Biochemist: The target is a DUF2577 family protein from Bacillales, possibly a single domain of it: MSSDNITELAKLFKERDNPFQLGIQKGEIISVNPLEIRLSEAVILKSKHLTLSYTFSLLDKQPGQKVILIPTTSHQHYFVIDRVG

The starting design is a minibinder of 92 residues: SNEERERAQALAVFLFLQRAKRAGFSAERRINIFQDFVDHIREEAGDDDDEDGEDEDEEIDAALREFFRKHPEAEKIFRKAATIAFAIMAAQ

Predicted starting complex, target first:
């Protein structure tokens, strides 16, 4: 069988600890330079907690915009994936 | 590499969610479908079998076929997201 991309993606999610199993989270940009994203009233993520997708890194960012994040299994790090809306 | 695989996973989630939004799925629906995808693969393609190779691929393909039969509206979206994610990673 050829190495189909959807098959390979499924293998990654089957075999690896999947940030999605910890729940996709929404956040709000509260600062752009430096980048800070609020997850809740009590939790603000700063740049050392964040890895940006290439696409998100190129977006024009403003405070108040909502974002989608994926945590690592330890919840010590988050991937910022996309702006919502 | 391990980092590259993690980025591929994140990109695929991003691409799926973006494309599902353009296809009209609500935010909750998009997230739920992706969670169902991962759960389905883990349930149907063997959870304790460390088999690498053709048998795993066949089990995963069968699980994918069943999932997309239940969610035909998502199949093209998932396939496109996977293709673009790996194409981006291959450009390294």
């Amino acid at each position: 069988m050829s190495s189909d991309n959807i098959t390979e993606l499924a293998k990654l999610f089957k075999e690896r600890d999947n940030p999605f199993q910890l729940g996709i989270q929404k956040g709000e940009i509260i600062s752009v330079n430096p980048l800070e994203i609020r997850l809740s009233e009590a939790v603000i993520l700063k740049s050392k907690h964040l890895t940006l997708s290439y696409t998100f890194s190129l977006l024009d960012k403003q405070p108040g915009q909502k974002v989608i994040l994926i945590p690592t299994t330890s919840h010590q790090h988050y991937f910022v994936i996309d702006r919502v809306g | 590499s391990n980092e590259e695989r993690e980025r591929a996973q994140a990109l695929a989630v991003f691409l799926f969610l973006q494309r599902a939004k353009r296809a009209g799925f609500s935010a909750e629906r998009r997230i739920n479908i992706f969670q169902d995808f991962v759960d389905h693969i883990r349930e149907e393609a063997g959870d304790d079998d460390d088999e690498d190779g053709e048998d795993e691929d066949e089990e995963i393909d069968a699980a994918l076929r069943e999932f997309f039969r239940k969610h035909p509206e998502a199949e093209k979206i998932f396939r496109k997201a996977a293709t673009i994610a790996f194409a981006i990673m291959a450009a390294q």

What does the site look like?

Structural biologist: A target helix carries the hydrophobic Ile6, Leu9, Ala10, Leu12 and Phe13, alongside Lys11 and Lys14. The target's strands and loops add Ile24, Ile68, Ile70, Phe79 and Ile81, with charges at Lys26 and Asp82. All structures and binding effects we discuss are computed, and none is measured.

Biochemist: All substitutions are in the binder, and each mutant is compared with the running best, initially the starting design. What about glutamine 9 to glutamate, phenylalanine 14 to leucine and aspartate 61 to arginine?

Structural biologist: Predicted affinity is about the same. Neither design can be placed reliably on the target, so there are no contacts to compare.

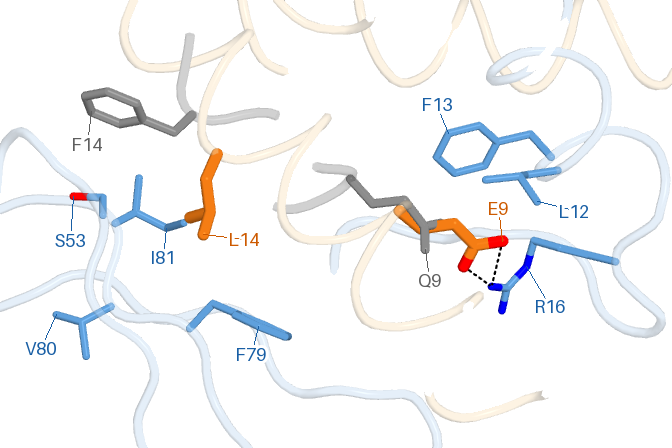
Glutamine 9 to glutamate and phenylalanine 14 to leucine near target Phe13 and Phe79, with old side chains gray, new ones orange and target residues blue. Dashes in these pictures mark polar contacts in a single prediction; the text counts only contacts that most of the models share.

Biochemist: And glutamine 9 to aspartate, isoleucine 31 to threonine and phenylalanine 86 to methionine?

Structural biologist: Computed binding goes down. Positions 31 and 86 lose hydrophobic bulk, but without a trustworthy pose the cause stays open.

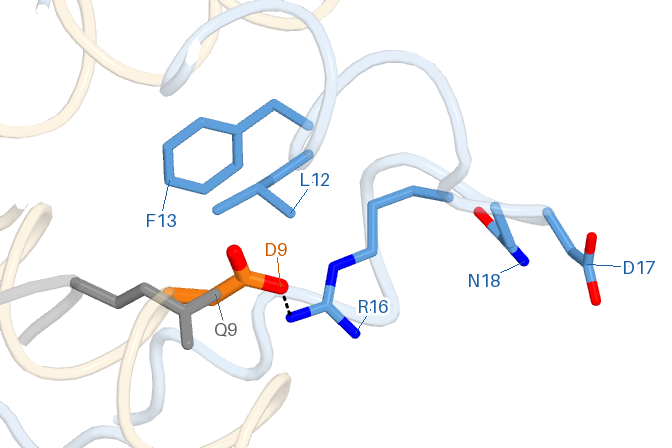
Glutamine 9 to aspartate, near target Leu12, Phe13 and Arg16.

Biochemist: What of leucine 17 to tryptophan, leucine 64 to phenylalanine and threonine 83 to glutamine?

Structural biologist: Predicted affinity decreases. Side chains grow in binder helices 1, 3 and 4, so crowding is conceivable, though no dependable contacts show it.

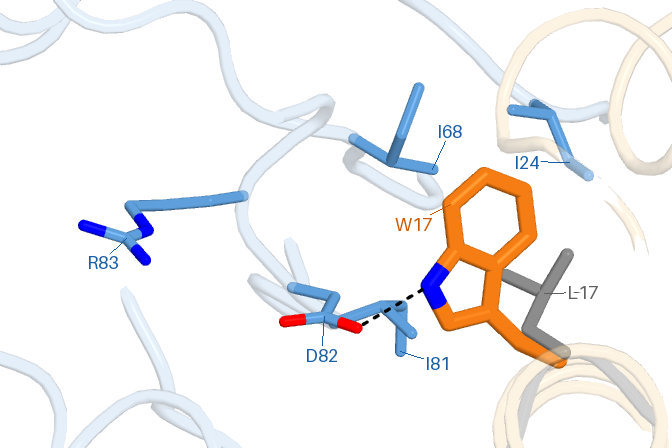
Leucine 17 to tryptophan, overlaid near target Ile24, Ile68 and Ile81.

Biochemist: Glutamine 35 to leucine, isoleucine 41 to threonine and aspartate 61 to lysine?

Structural biologist: With these, computed binding goes down. Helix 2 changes polarity and a helix 3 charge reverses, but the placement is too uncertain to blame either.

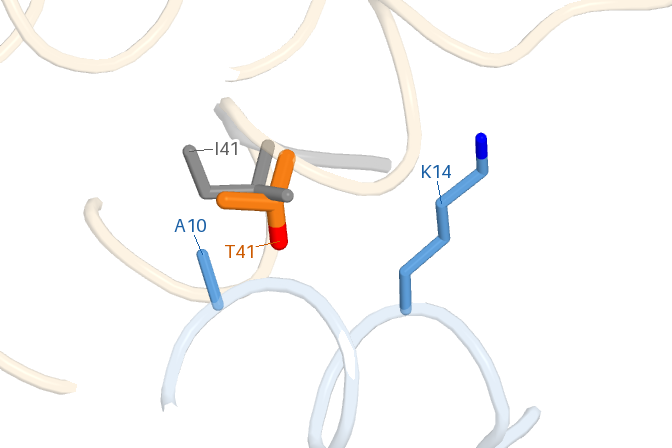
Isoleucine 41 to threonine, overlaid near target Ala10 and Lys14.

Biochemist: How do valine 38 to glutamate, glycine 46 to leucine and aspartate 57 to asparagine fare?

Structural biologist: Predicted affinity holds roughly steady, and the interface remains undefined.

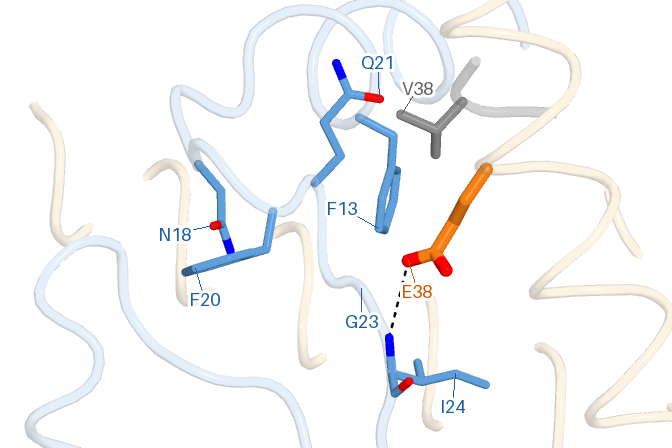
Valine 38 to glutamate, beside target Phe13 and Phe20.

Biochemist: And phenylalanine 14 to lysine alone?

Structural biologist: Computed binding hardly moves. A charge replaces a ring in helix 1, but with neither design convincingly docked, that says little about the position's needs.

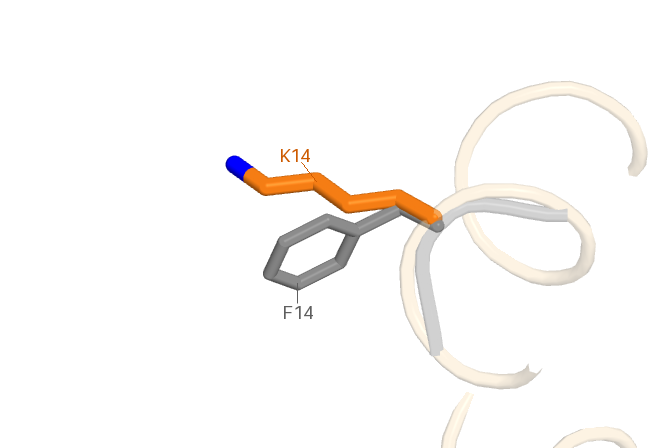
Phenylalanine 14 to lysine, overlaid, with no target residue near enough to draw.

Biochemist: What about asparagine 2 to arginine, lysine 21 to glutamate and arginine 42 to glutamate?

Structural biologist: Predicted affinity stays about level. Rearranging charges on helices 1 and 2 yields no clear binding mode.

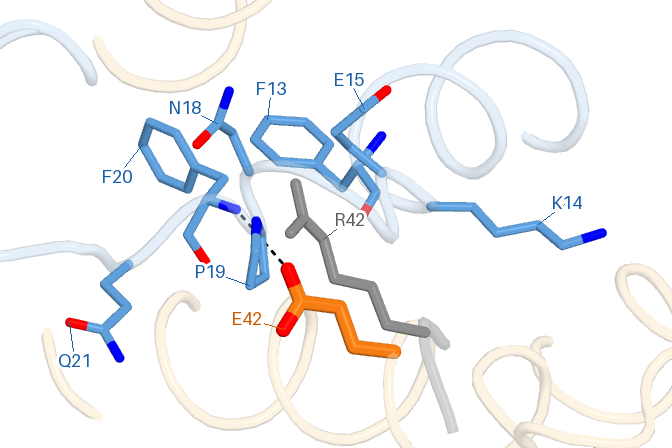
Arginine 42 to glutamate, near target Phe13, Lys14 and Gln21.

Biochemist: Phenylalanine 14 to isoleucine, phenylalanine 37 to isoleucine and arginine 79 to phenylalanine?

Structural biologist: This mutant's predicted affinity decreases. There is no reliable interface to tell us which substitution is responsible.

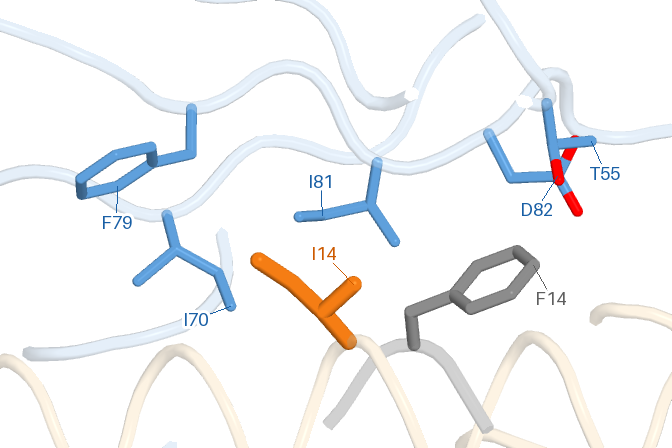
Phenylalanine 14 to isoleucine, near target Ile70, Phe79 and Ile81.

Biochemist: What follows from glutamine 9 to arginine, alanine 12 to valine and glutamate 56 to aspartate?

Structural biologist: Computed binding is essentially unchanged, and the binder's position is still unsettled.

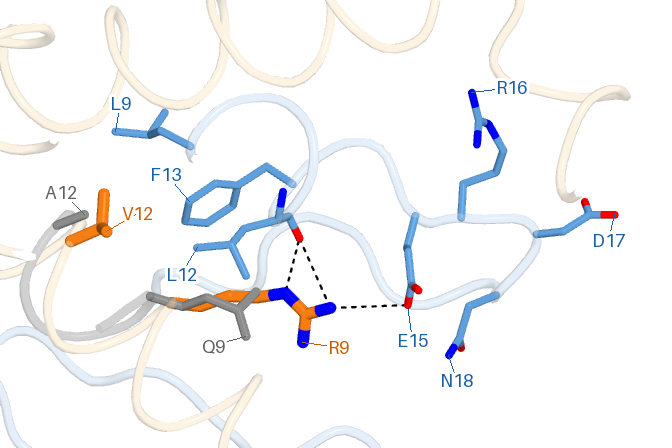
Glutamine 9 to arginine and alanine 12 to valine, near target Leu9, Leu12 and Phe13.

Biochemist: And from glutamate 6 to glutamine, glutamine 9 to histidine and alanine 10 to phenylalanine?

Structural biologist: Little change in predicted affinity. All three lie in helix 1, and the complex remains uncertain.

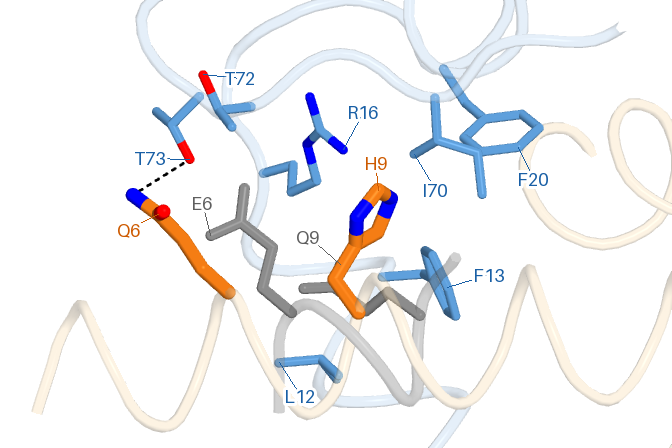
Glutamine 9 to histidine and glutamate 6 to glutamine, near target Phe13, Thr72 and Thr73.

Biochemist: Alanine 12 to serine, aspartate 52 to glutamate and aspartate 57 to serine?

Structural biologist: Computed binding is much as before, with no credible pose. The starting design is still the running best.

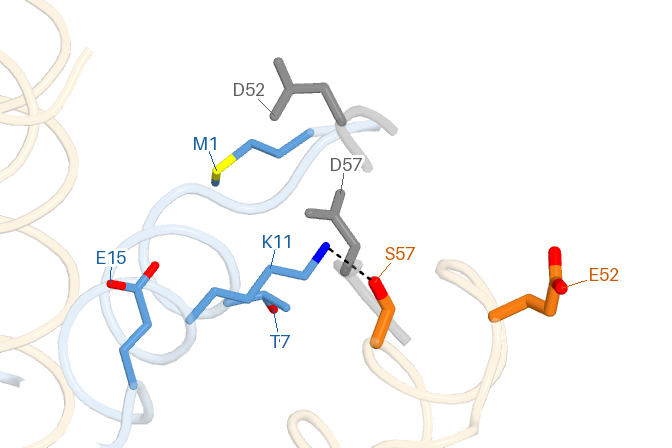
Aspartate 57 to serine and aspartate 52 to glutamate, near target Thr7, Lys11 and Glu15.

Biochemist: What about alanine 10 to isoleucine, glutamine 35 to asparagine and glycine 46 to proline?

Structural biologist: Predicted affinity increases, and this mutant becomes the running best. A well-defined pose now emerges. Binder Ile10, in helix 1, rests against target Phe79. Binder Asn35, in helix 2, lies against target Gly23 and Ile24 and hydrogen-bonds to the latter's backbone. Pro46, in a binder loop, only grazes target Lys14.

Isoleucine offers an aromatic ring more nonpolar surface than alanine does, and a short amide suits an exposed backbone. Together they plausibly anchor both helices, though no substitution is tested alone.

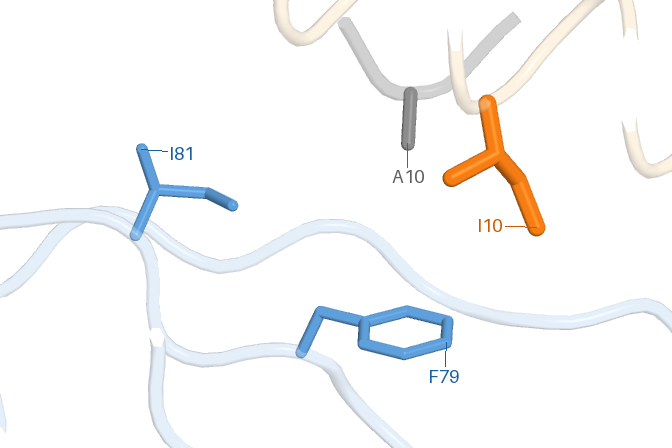
Alanine 10 to isoleucine, beside target Phe79 and Ile81.

Biochemist: On that background, what does glutamine 9 to alanine do?

Structural biologist: Computed binding goes down. Binder Gln9 lies against target Leu12 and Phe13, hydrogen-bonding to that leucine's backbone and to target Asn18. With alanine, the pose becomes unreliable. A methyl group has neither glutamine's reach nor its amide, which probably explains the loss.

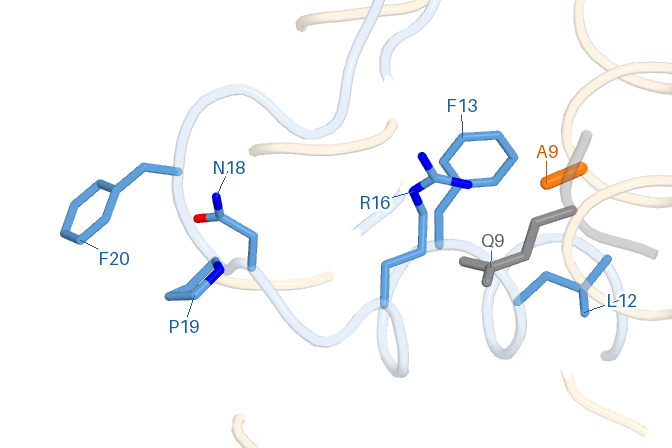
Glutamine 9 to alanine, near target Leu12, Phe13 and Asn18.

Biochemist: And valine 38 to isoleucine?

Structural biologist: Predicted affinity is about the same, so valine stays. In binder helix 2, Val38 touches target Phe13, while isoleucine also reaches target Phe20. Elsewhere, binder Gln9, Leu64 and Phe78 gain contact with target Phe20, Ala10 and Ile6, respectively. However, target Lys14 loses its hydrogen bond to the backbone of binder Ala45 and its salt bridge to binder Asp47. The gains and losses may cancel.

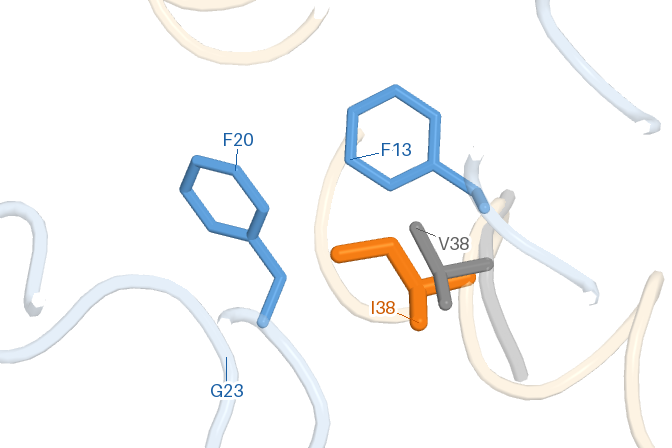
Valine 38 to isoleucine, near target Phe13, Phe20 and Gly23.

Biochemist: How about alanine 8 to threonine, valine 13 to methionine and glutamate 44 to proline?

Structural biologist: Computed binding goes up sharply, and all three enter the running best. In binder helix 1, Ala8 merely brushes target Leu12, whereas threonine settles against it. Binder Met13 keeps valine's contacts with target Phe13 and Ile70 but gives up those with target Phe20 and Ile24. Binder loop position 44 has no lasting target contact before or after.

Meanwhile, binder Leu17 gains packing against target Ile68, Ile70 and Ile81. Binder Gln9 loses its hydrogen bond to target Asn18, and binder Ala45 and Asp47 release target Lys14. My inference is that helix 1 sits better on the hydrophobic strands, outweighing those polar losses, but the credit belongs to the set.

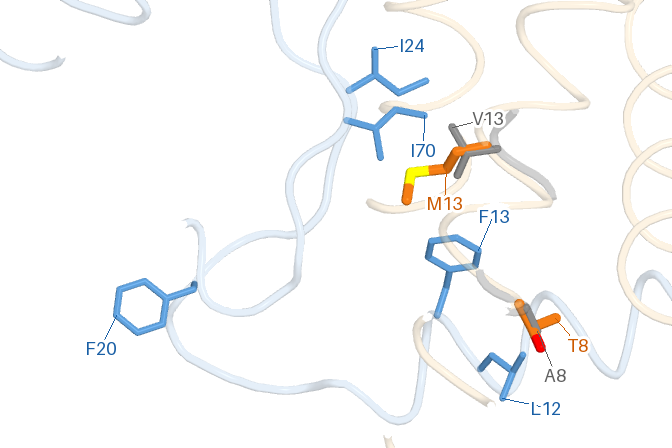
Valine 13 to methionine and alanine 8 to threonine, near target Leu12, Phe13 and Ile70.

Biochemist: What of aspartate 61 to proline, leucine 64 to phenylalanine and arginine 79 to methionine?

Structural biologist: Predicted affinity decreases steeply, and the binder can no longer be placed with confidence. In the running best, Asp61 hydrogen-bonds to target Thr7, Leu64 fits against target Ile6 and Ala10, and Arg79 forms a salt bridge with target Asp4 while touching target Ile6. Proline could distort binder helix 3, phenylalanine could crowd the target helix, and methionine cannot pair with a charge. Any of these may contribute.

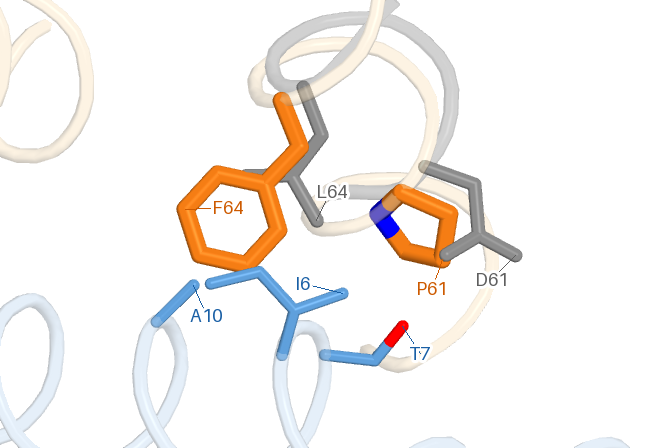
Leucine 64 to phenylalanine and aspartate 61 to proline, overlaid near target Ile6, Thr7 and Ala10.

Biochemist: What does glutamine 9 to alanine do in the present running best?

Structural biologist: Computed binding goes down again. Here binder Gln9 touches target Leu12, Phe13 and Leu22, of which alanine keeps only Phe13. The pose survives, suggesting that glutamine's length matters for packing in its own right.

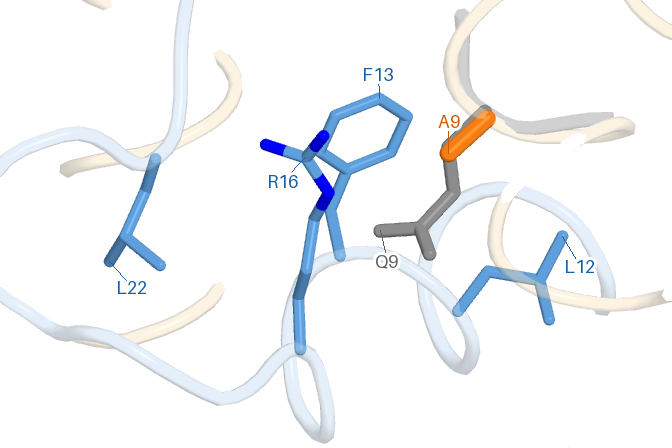
Glutamine 9 to alanine, near target Leu12, Phe13 and Leu22.

Biochemist: And methionine 13 to leucine, glutamate 28 to glutamine and alanine 82 to methionine?

Structural biologist: There is a large decrease in predicted affinity, and no dependable pose remains. Beforehand, binder Met13 contacts target Phe13 and Ile70, binder Glu28 forms a salt bridge with target Lys26, and Ala82 in binder helix 4 nestles against target Asn5, Ile6 and Leu9. Branched leucine may fit less well than flexible methionine, glutamine removes a complementary charge, and a long side chain at 82 may push the helices apart. These effects cannot be separated here.

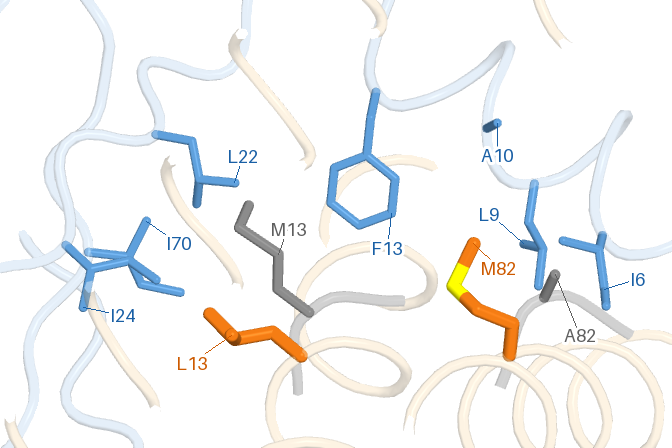
Alanine 82 to methionine and methionine 13 to leucine, near target Ile6, Leu9, Phe13 and Ile70.

Biochemist: What does valine 38 to isoleucine do on this background?

Structural biologist: Predicted affinity increases, making this the running best. Both side chains touch target Phe13, so the contacts don't explain the gain. The extra carbon may fill space better now that the binder carries Thr8, Met13 and Pro44, since the same substitution is neutral without them.

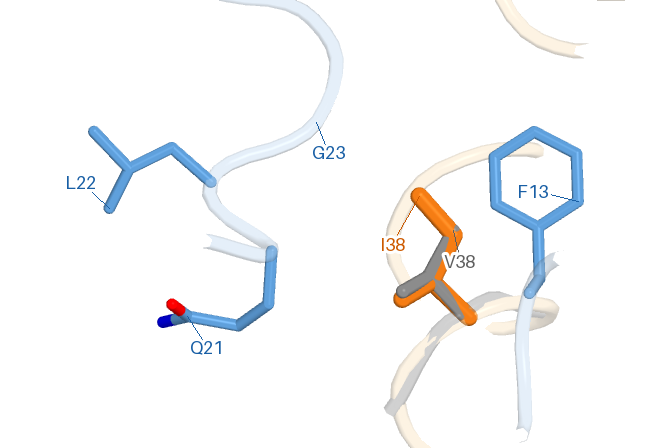
Valine 38 to isoleucine, near target Phe13, Gln21 and Leu22.

Biochemist: Which design is best overall?

Structural biologist: That mutant, whose predicted affinity is far above the starting design's: SNEERERTQILAMFLFLQRAKRAGFSAERRINIFNDFIDHIREPAPDDDDEDGEDEDEEIDAALREFFRKHPEAEKIFRKAATIAFAIMAAQ

It carries alanine 8 to threonine, alanine 10 to isoleucine, valine 13 to methionine, glutamine 35 to asparagine, valine 38 to isoleucine, glutamate 44 to proline and glycine 46 to proline. Its interface is confidently modelled.

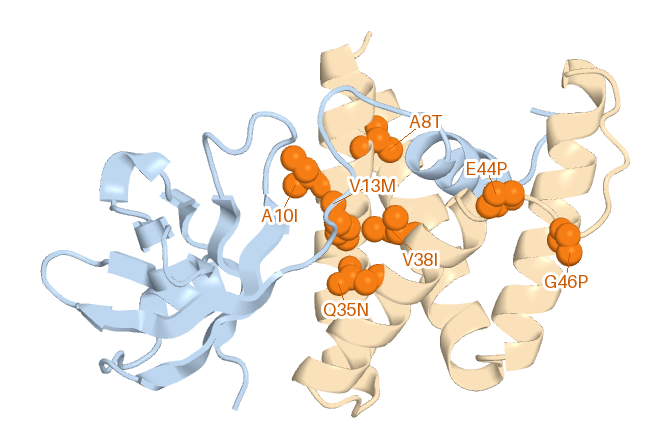
The whole final complex, with the target pale blue, the binder pale orange and side chains that differ from the start as orange spheres.

Biochemist: So what does this target want from a binder?

Structural biologist: The predictions favor hydrophobic cover for both its helix and its strands. Binder Met13, Phe34, Phe37 and Ile38 surround target Phe13, while binder Ile10, Leu17 and Ile31 cover the strands. Binder Leu64, Phe68, Phe78 and the small Ala82 gather around target Ile6, and binder Thr8 and Phe86 meet target Leu12.

They also favor polar side chains with specific partners: a long amide at binder position 9 and a short one at 35, both bonding to target backbone, and binder Asp61 beside target Thr7. Binder Lys21, Glu28, Asp57 and Arg79 complement target Asp82, Lys26, Lys11 and Asp4, respectively.

Single substitutions support only binder Gln9 and, depending on background, Ile38; the rest comes from grouped changes or modelled contacts. The predictions argue against trimming position 9 to alanine and, more tentatively, against extra bulk at 17, 64 or 82, proline within helix 3, and removing the charges at 28 and 79.